# An antibody Fv against a Flavobacteriales CASTOR ACT domain-containing protein

Target sequence: MNFQFYLFPKKYVFTKSIGFDKHSLLFFNESKYNTSIIEKSKALNLRIDYTFESRCIKLMTKTKLTDVGISSKITSILASNDIPCNVISGYENDYFFVPVNDGLKAFQILNSLS

Starting heavy (HC) and light (LC) chains, each numbered sequentially: VH: EVQLVESGGGLVQPKGSLKLSCAASGFTFSSYSMNWVRQAPGKGLEWVARIMDKRFNYVTYYADSVKDRFTISRDDSQSMLYLQMNNLKTEDTAMYYCVRSDFAYWGQGTSVTVSS VL: DIQMTQSPASLSASVGETVTITCRASGNVEGLLAWFQQKQGKSPQLLVYNSKNLKDGVPSRFSGSGSGTQYSLKINSLQPEDFGSYYCQHNVTAIRTFGGGTKLEIK

Folding the sequences together gives this model.
Amino acid sequence: MNFQFYLFPKKYVFTKSIGFDKHSLLFFNESKYNTSIIEKSKALNLRIDYTFESRCIKLMTKTKLTDVGISSKITSILASNDIPCNVISGYENDYFFVPVNDGLKAFQILNSLS
Amino acid sequence: EVQLVESGGGLVQPKGSLKLSCAASGFTFSSYSMNWVRQAPGKGLEWVARIMDKRFNYVTYYADSVKDRFTISRDDSQSMLYLQMNNLKTEDTAMYYCVRSDFAYWGQGTSVTVSS
Amino acid sequence: DIQMTQSPASLSASVGETVTITCRASGNVEGLLAWFQQKQGKSPQLLVYNSKNLKDGVPSRFSGSGSGTQYSLKINSLQPEDFGSYYCQHNVTAIRTFGGGTKLEIK
Repeated sequence: MNFQFYLFPKKYVFTKSIGFDKHSLLFFNESKYNTSIIEKSKALNLRIDYTFESRCIKLMTKTKLTDVGISSKITSILASNDIPCNVISGYENDYFFVPVNDGLKAFQILNSLS
Repeated sequence: EVQLVESGGGLVQPKGSLKLSCAASGFTFSSYSMNWVRQAPGKGLEWVARIMDKRFNYVTYYADSVKDRFTISRDDSQSMLYLQMNNLKTEDTAMYYCVRSDFAYWGQGTSVTVSS
Repeated sequence: DIQMTQSPASLSASVGETVTITCRASGNVEGLLAWFQQKQGKSPQLLVYNSKNLKDGVPSRFSGSGSGTQYSLKINSLQPEDFGSYYCQHNVTAIRTFGGGTKLEIK
């Protein structure tokens, strides 16, 4: 594999929300609430309850939403190295959210993939 | 300072049982998967078993050579790793190492001899 | 399970020489390969992780390389303290198979 990754400098958290916030990294509409991913600093400033303090790693290589196996391979490798991961598939790119303390380790593992 | 200290080795007869322990200190034990690795006298390293941490539901993995005879377990409240070894064979004779999931920290080992 | 084959099984070299130890995997290990040194009577020590990253404190005369199924550990300017056994290991799956080892003896 010859993938390129970018580690976002900010820390992120997952929250519940009842309304859209244009500053969310992700806003995902669900039945009774919305899932939002926002910067940790913003959640603290607004005193919003959150979970899964995380770092975000972007797969810079463009992927089709119908591509098979790329995200599965990455998440399996991370799990085999004790790193849980949440994947968000964007229109062109995949994003991998890992625990905040695993961000650098995950990035090093992913950059070593050849 | 990360420390891993194995104990419980000794001399045991074939078909016998033995339980190894590993006391961990100097890190958050509950956040790491753990491994046992063994080395028979004059031979190479053989990975034996792995237990994942709570985030991965404590799922276990075993080398084929020990499957169904050995059981890896952990006690996160006591920071202890265990290896229950049943139906021991002479080929299980080895130094047994407790190893953290990154393989950067190894204990000094505990010796197991399976002999009549 | 992915099997790891090391070569050579043993190697003699003089101080100051450059040596290369190889490791071949039966399946793609994706660059997720480690090298260990074990001195007689001691626990193994990690030298290289993720095929080419030196663990802190490891001398720069050690270098790792490779991709896919083929990997090498190179020791430049061999020193007397480098003798011992060397093992490769992959971490692409939860099963952490080791190579059979290479015994390095200094002339």

All structures and binding effects described here were computed, and none was measured.

## Step 1

Modelling HC R50N + HC F56R + LC N50M + LC A94E predicted much poorer binding than the starting design, which remained the parent. Originally, HC Arg50 formed a salt bridge with target Asp82 and a hydrogen bond to the Ser80 backbone, while HC Phe56 lay against target Ala79, Asp82, Ile83 and Pro84. LC Asn50 touched target Ser112, and the LC Ala94 backbone bonded to Ser80. The variant could not be placed reliably. Losing both a charge pair and aromatic packing may have contributed.

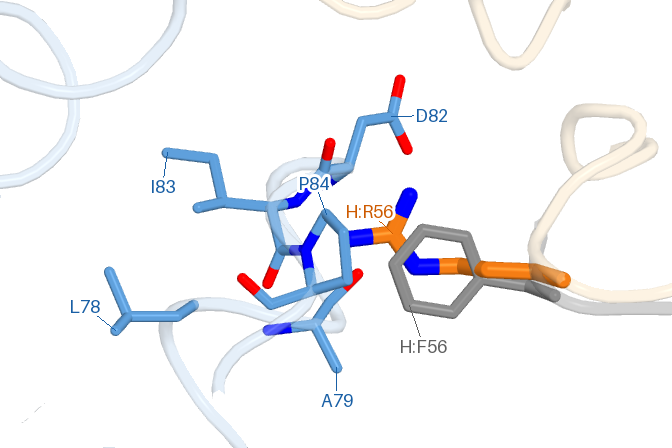
HC F56R overlaid on the parent's pose near target Ala79, Asp82 and Pro84, with the old side chain gray, the new one orange and target residues blue. Dashes in these pictures mark polar contacts in a single prediction; the discussion ignores those that don't recur across predictions.

## Step 2

With LC L32F in place, the binder appeared in the model to fall far short of the parent and was set aside. Leu32, in CDR-L1, had made nonpolar contact with target Ile109 and Leu113. No dependable binding geometry emerged for phenylalanine. Both residues are hydrophobic, so the likely difficulty was shape: a broad, rigid ring may not fit where a branched aliphatic chain does.

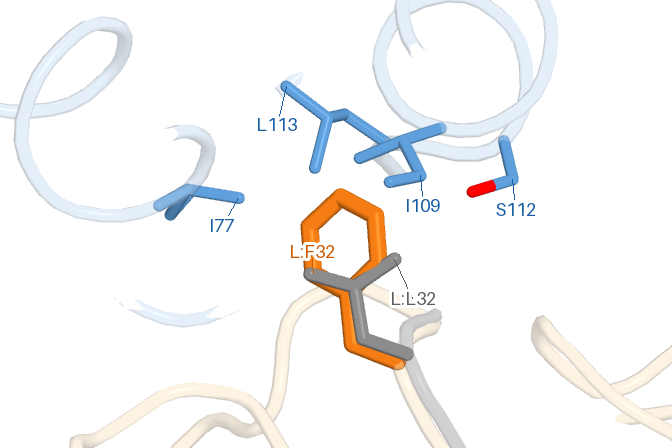
LC L32F overlaid on the parent's pose, with target Ile77, Ile109 and Leu113.

## Step 3

The predicted effect of LC E30W on binding was favorable, and this variant became the parent. Glu30, in CDR-L1, had rested against target Lys73 and formed a salt bridge with it. Tryptophan gave up the charge pair but still touched Lys73, reached target Phe3, and preserved a main-chain hydrogen bond with Ser114. Elsewhere, LC Tyr49 gained a hydrogen bond to target Gln108, and LC Ser67 met Ser114. Covering nonpolar surface with an indole ring was apparently worth more than the salt bridge.

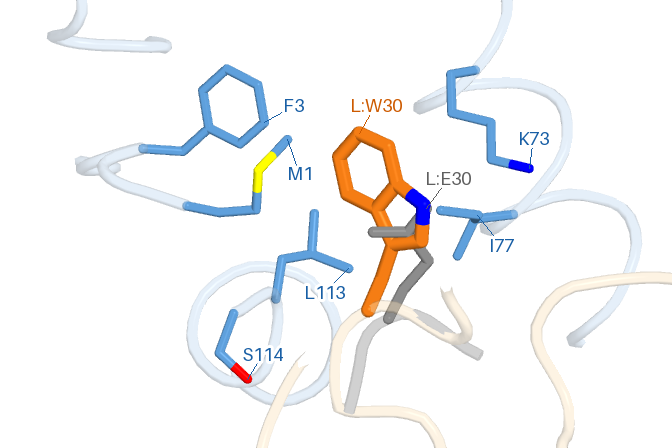
LC E30W with target Phe3, Lys73, Ile77 and Ser114.

## Step 4

The computed affinity of the HC R50L + HC F56W variant sank far below that of the parent, which was retained. Its position on the target was uncertain. In CDR-H2, leucine could not reproduce the salt bridge from Arg50 to target Asp82, and tryptophan brought extra bulk to the patch around target Pro84. Either could have been responsible.

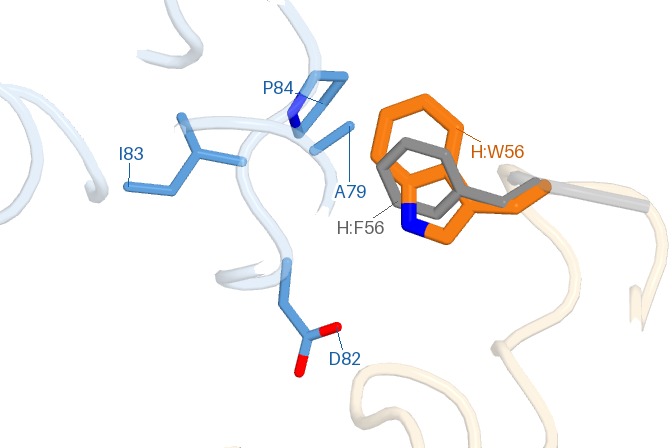
HC F56W overlaid on the parent's pose, with target Ala79, Asp82, Ile83 and Pro84.

## Step 5

According to the model, LC N53I + LC A94F probably raised affinity, and both mutations were carried forward. In CDR-L2, Asn53 had only grazed target Gln108 and Ser112, whereas isoleucine settled against Gln108. In CDR-L3, the backbone hydrogen bond from Ala94 to target Ser80 gave way to phenylalanine packing against Ala79 and Ser80. LC Arg96 gained a hydrogen bond to target Asn81, while LC Tyr49 lost its bond to Gln108. Broader coverage of the two target helices may explain the gain, though neither mutation was tested alone.

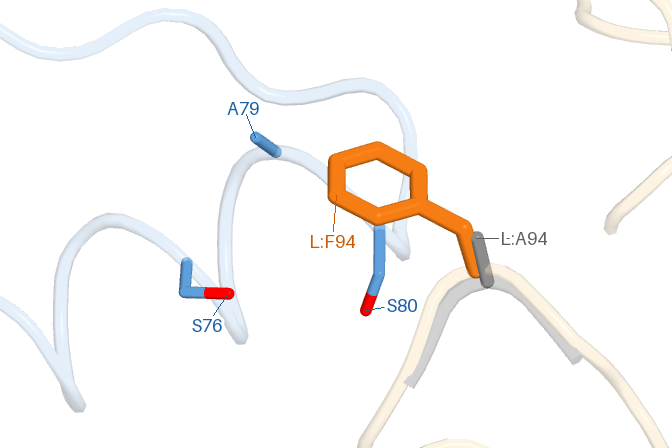
LC A94F with target Ser76, Ala79 and Ser80.

## Step 6

For HC D53E + HC F56L + LC N50Y + LC I95P, the predicted outcome was a gain of affinity, making this the new parent. LC Asn50 had touched only target Ser112, while tyrosine spread along the helix over Gln108, Ile109 and Ser112. HC Leu56 kept contact with target Asp82 and Pro84 but no longer reached Ala79 or Ile83. HC Glu53, like the aspartate before it, left a negative charge near Asp82. Neither residue at LC position 95 made steady contact.

LC Trp30 now also reached target Ile77, and the LC Val92 backbone bonded to Ser80. Meanwhile, HC Ser33 lost its backbone bond to target Asp82, HC Arg50 its bond to Ser80, and HC Arg55 its contact with Pro84. The light-chain gains plausibly outweighed these losses, but no single mutation could be credited.

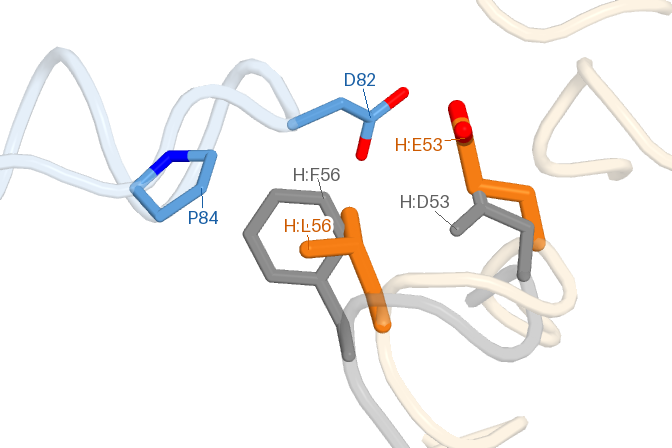
HC F56L and HC D53E with target Asp82 and Pro84, the old binder overlaid on the new pose.

## Step 7

For HC R55Y + LC Y50L, the model predicted much weaker binding, so the parent stayed. HC Arg55 had donated a hydrogen bond to the backbone of target Asp82 and formed a salt bridge with Asp102; tyrosine made no lasting contact. LC Leu50 still touched target Gln108 and Ile109 but missed Ser112, and LC Leu32 lost target Leu113. The long, cationic arginine seemed well suited to its acidic surroundings, although the reduced light-chain packing could also have mattered.

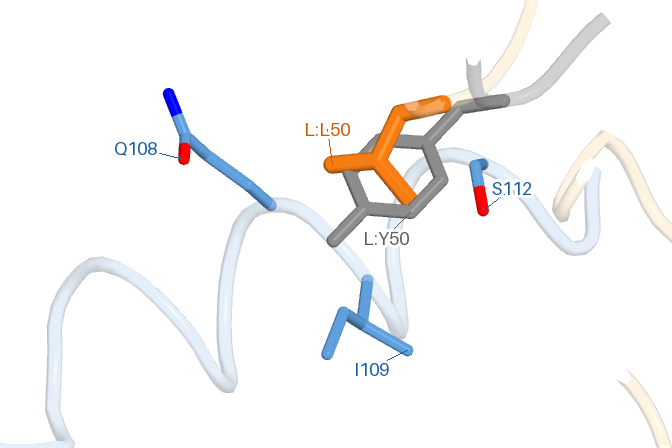
LC Y50L with target Gln108, Ile109 and Ser112.

## Step 8

Carrying HC S33D + HC S101T + LC F94D + LC R96E, the binder was expected to perform far worse than the parent, and the set was dropped. HC Ser33 had hydrogen-bonded to target Asp82, which HC Ser101 merely brushed. LC Phe94 had covered target Ser80, and LC Arg96 had bonded to its backbone. No convincing complex was obtained. The new carboxylates probably suited this region poorly, since they would repel Asp82 and could not donate a hydrogen bond to a backbone carbonyl.

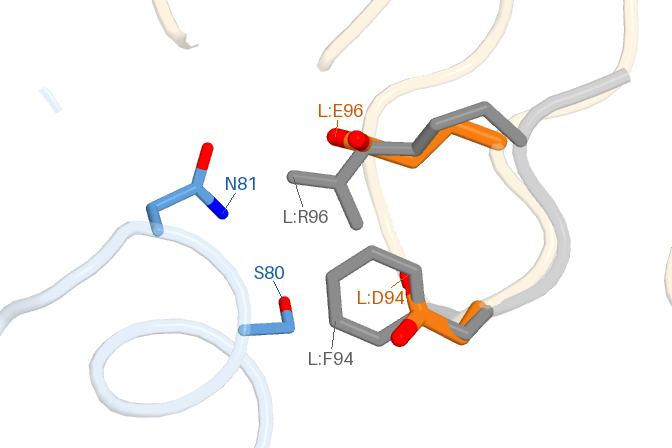
LC R96E and LC F94D overlaid on the parent's pose, with target Ser80 and Asn81.

## Step 9

The computed effect of LC W30H + LC R96S was strongly unfavorable, and neither mutation was kept. In this parent, LC Trp30 spanned target Met1, Phe3, Lys73, Ile77 and Leu113. The variant's binding mode was unresolved. A smaller, more polar histidine would likely cover less of that largely nonpolar patch, and serine was probably too short to replace the bond from LC Arg96 to target Ser80.

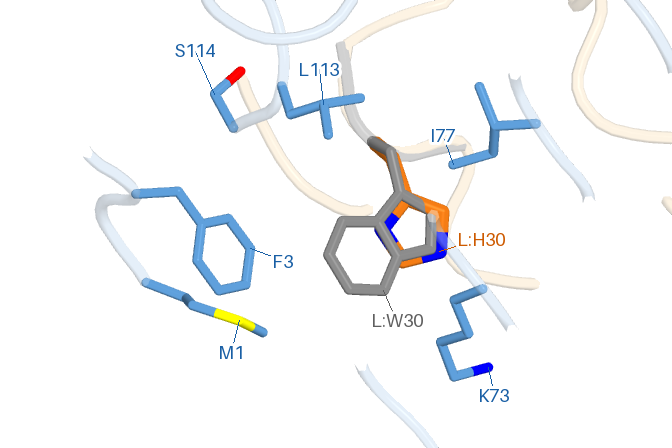
LC W30H overlaid on the parent's pose, with target Met1, Phe3, Lys73, Ile77 and Leu113.

## Step 10

Predicted affinity for HC L56Q + HC S101R + LC Y50G + LC N91D fell far below the parent's, and the parent stood. The model found no trustworthy placement. Glycine removed the LC Tyr50 ring from the helix around target Ile109, and glutamine put a polar group where HC Leu56 had met target Pro84. Near target Asp82, arginine added considerable bulk at HC position 101, while aspartate added charge at LC position 91, whose backbone had bonded to target Asn81. These effects could not be separated.

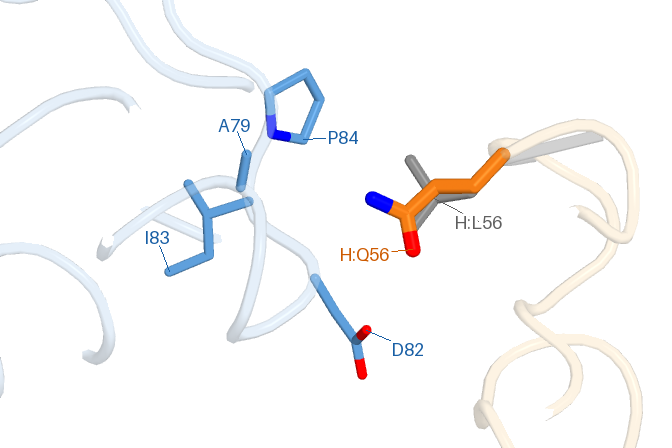
HC L56Q overlaid on the parent's pose, with target Ala79, Asp82, Ile83 and Pro84.

## Step 11

In the model, LC W30L probably lowered affinity sharply, and tryptophan was retained. The variant lacked a well-defined pose. This single mutation kept the position hydrophobic, so hydrophobicity alone was evidently insufficient. Together with step 3, it suggested that the large, flat indole was valuable for spanning the patch formed by target Met1, Phe3, Lys73, Ile77 and Leu113.

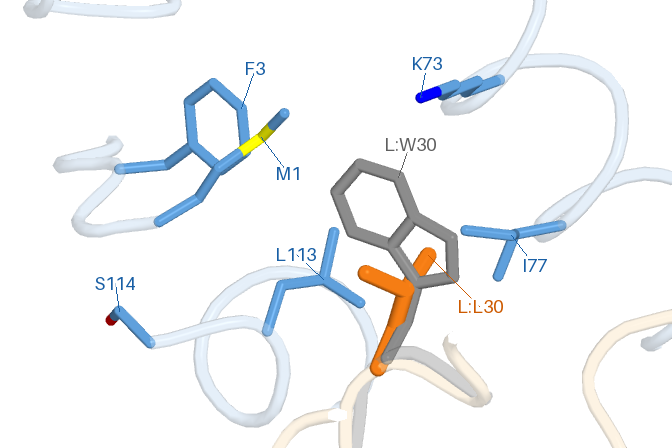
LC W30L with target Met1, Phe3, Lys73, Ile77 and Leu113.

## Step 12

The prediction for HC L56V + LC Y50W + LC V92P + LC F94V was a large loss of affinity, leaving the parent unchanged. No reliable arrangement emerged. The valines shortened side chains that had touched target Pro84 and Ser80, and tryptophan enlarged the ring beside target Ile109. Proline, which is rigid and has no amide hydrogen, may have disturbed CDR-L3 where LC Val92 touched target Ile77 and bonded through its backbone to Ser80.

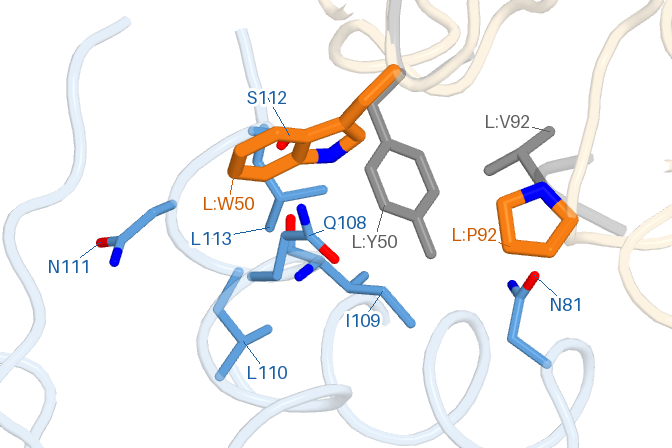
LC Y50W and LC V92P overlaid on the parent's pose, with target Asn81, Gln108, Ile109 and Ser112.

## Step 13

Modelling LC Y49N + LC V92Y predicted poorer binding, and the pair was not adopted. The framework residue LC Tyr49 had only skimmed target Gln108, and asparagine made no steady contact. LC Tyr92 preserved both the contact with target Ile77 and the backbone bond to Ser80, but LC Trp30 lost Ile77. The larger ring may have competed with the tryptophan for that surface, though a cost from position 49 remained possible.

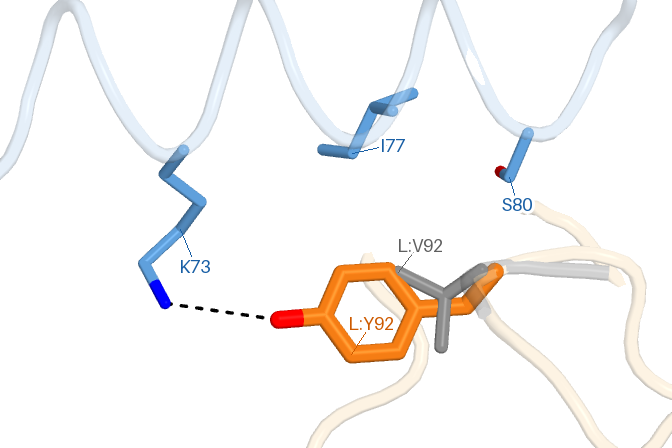
LC V92Y with target Lys73, Ile77 and Ser80.

## Step 14

With HC R50N + HC R55N + LC G31A + LC Y50W, the binder was predicted to trail the parent by a wide margin and was discarded. It could not be positioned with confidence. Neutral asparagines could replace neither the HC Arg50 salt bridge to target Asp82 nor that from HC Arg55 to Asp102, a plausible source of the loss. The light-chain mutations also added bulk near target Ser112, which LC Gly31 had lightly touched and LC Tyr50 had covered.

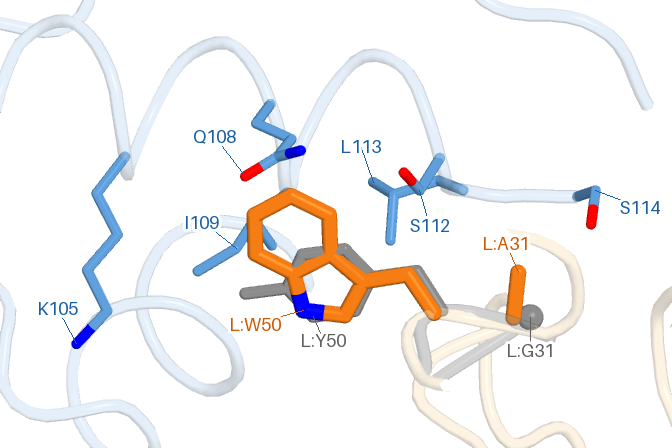
LC Y50W and LC G31A overlaid on the parent's pose, with target Gln108, Ile109, Ser112 and Ser114.

## Step 15

The expected effect of LC W30E + LC Y50N on binding was highly unfavorable, so the parent was kept. Both mutations restored starting residues, removing the rings that covered the target patches around Phe3 and Ile109. Although these residues had made contacts in the starting design, no credible pose appeared here. The earlier contacts did not explain this difference, which may have reflected the mutations accumulated since.

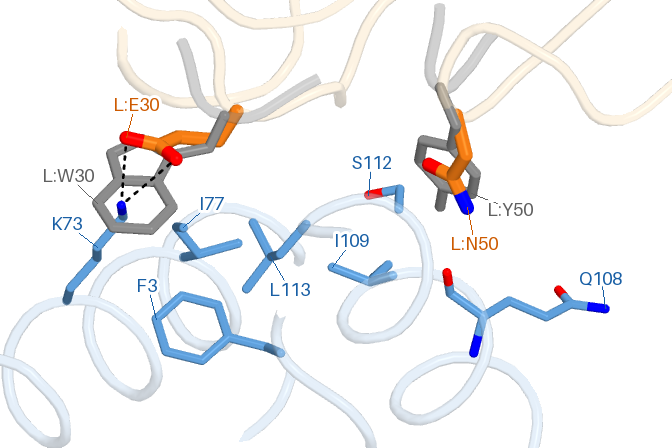
LC W30E and LC Y50N with target Phe3, Lys73, Gln108, Ile109 and Ser112.

## Step 16

The LC G31L + LC L32I + LC Y50N + LC F94Y variant was predicted to bind far more weakly than the parent and went no further. Its geometry was left undetermined. Leucine might have crowded target Ser112 and Ser114, and isoleucine shifted the branch point of the side chain that had met target Ile77 and Leu113. The LC Tyr50 ring was also lost, and the ring over target Ser80 gained a hydroxyl. No one cause could be assigned.

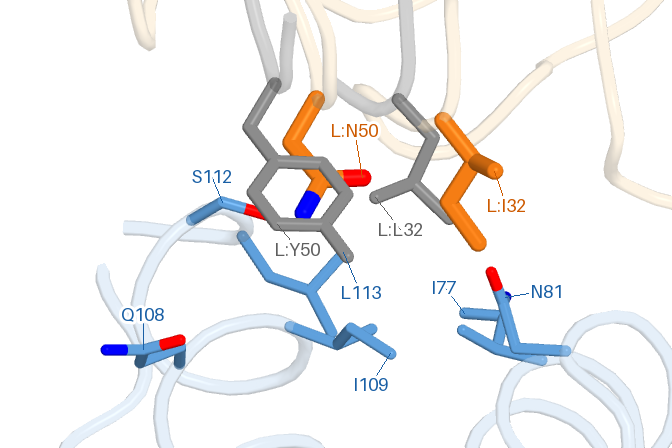
LC L32I and LC Y50N overlaid on the parent's pose, with target Ile77, Gln108, Ile109 and Leu113.

## Step 17

By the model's account, LC W30L + LC Y50N greatly reduced affinity, and the parent remained. LC Leu30 kept the main-chain bond to target Ser114 and contact with Lys73, but lost Met1, Phe3, Ile77 and Leu113. LC Asn50 touched only target Ser112, giving up Gln108 and Ile109. This shrunken footprint supported the inference from step 11, although the contacts did not explain why a pose emerged here and not with LC W30L alone.

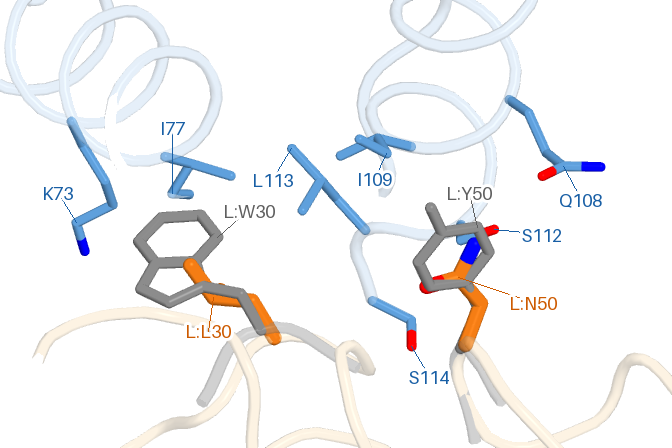
LC W30L and LC Y50N with target Lys73, Ile77, Gln108, Ile109 and Ser112.

## Step 18

For LC V92G, the predicted result was a loss of affinity, and valine was kept. Glycine maintained the backbone bond to target Ser80 but had no side chain to meet Ile77, and LC Trp30 lost contact with target Met1. Considered alongside step 13, this suggested that a compact nonpolar group could cover Ile77 while leaving the tryptophan well seated.

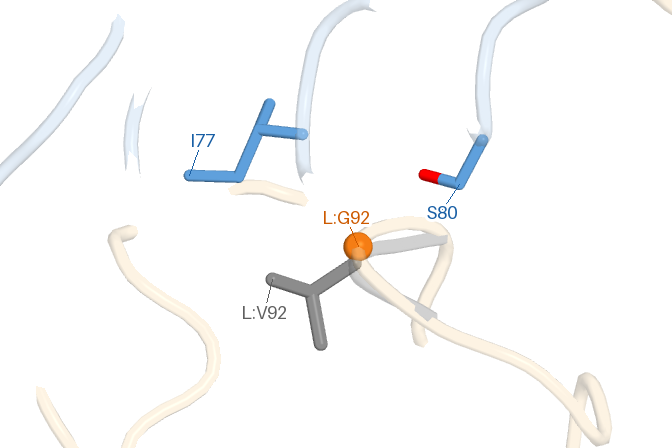
LC V92G with target Ile77 and Ser80.

## What the target favored

The best design came from step 6 and was predicted to bind far better than the start, with a confidently modelled interface. It carried HC D53E + HC F56L + LC E30W + LC N50Y + LC N53I + LC A94F + LC I95P.

Final sequences: VH: EVQLVESGGGLVQPKGSLKLSCAASGFTFSSYSMNWVRQAPGKGLEWVARIMEKRLNYVTYYADSVKDRFTISRDDSQSMLYLQMNNLKTEDTAMYYCVRSDFAYWGQGTSVTVSS VL: DIQMTQSPASLSASVGETVTITCRASGNVWGLLAWFQQKQGKSPQLLVYYSKILKDGVPSRFSGSGSGTQYSLKINSLQPEDFGSYYCQHNVTFPRTFGGGTKLEIK

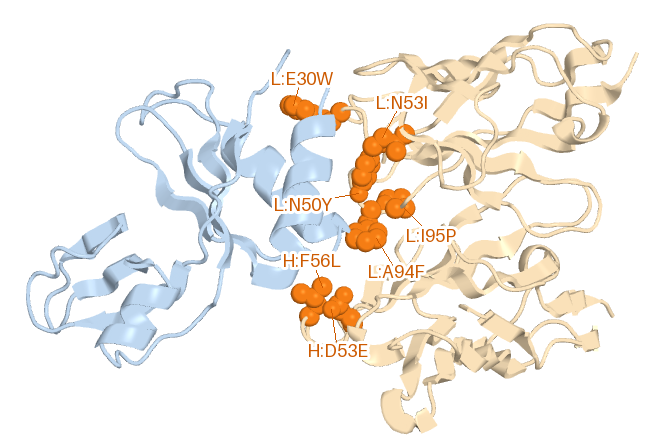
The final complex, with the target pale blue, the binder pale orange and side chains that differ from the start shown as orange spheres.

The predictions favored broad, shape-matched packing by the light chain. The clearest case was tryptophan at LC position 30, covering target Met1, Phe3, Lys73, Ile77 and Leu113. Beside it, single mutations supported leucine over phenylalanine at LC position 32 and valine over glycine at LC position 92. LC Tyr50 and LC Ile53 along the target's Gln108 helix, and LC Phe94 on Ser80, were also favored, though only in combinations.

Around target Asp82 and Asp102, the predictions favored positive charges and hydrogen-bond donors: HC Arg50, HC Arg55 and HC Ser33, with LC Arg96 bonding to the neighboring Ser80 backbone. Leucine or phenylalanine at HC position 56 covered target Pro84. Evidence for these preferences also came from combined mutations, and HC Glu53 showed that an existing negative charge near Asp82 could be tolerated.

The changes to avoid, on these predictions, were shrinking LC Trp30 or LC Tyr50, putting a ring at LC position 32, stripping the side chain from LC position 92, removing the interface arginines, and adding further carboxylates around target Ser80 and Asp82.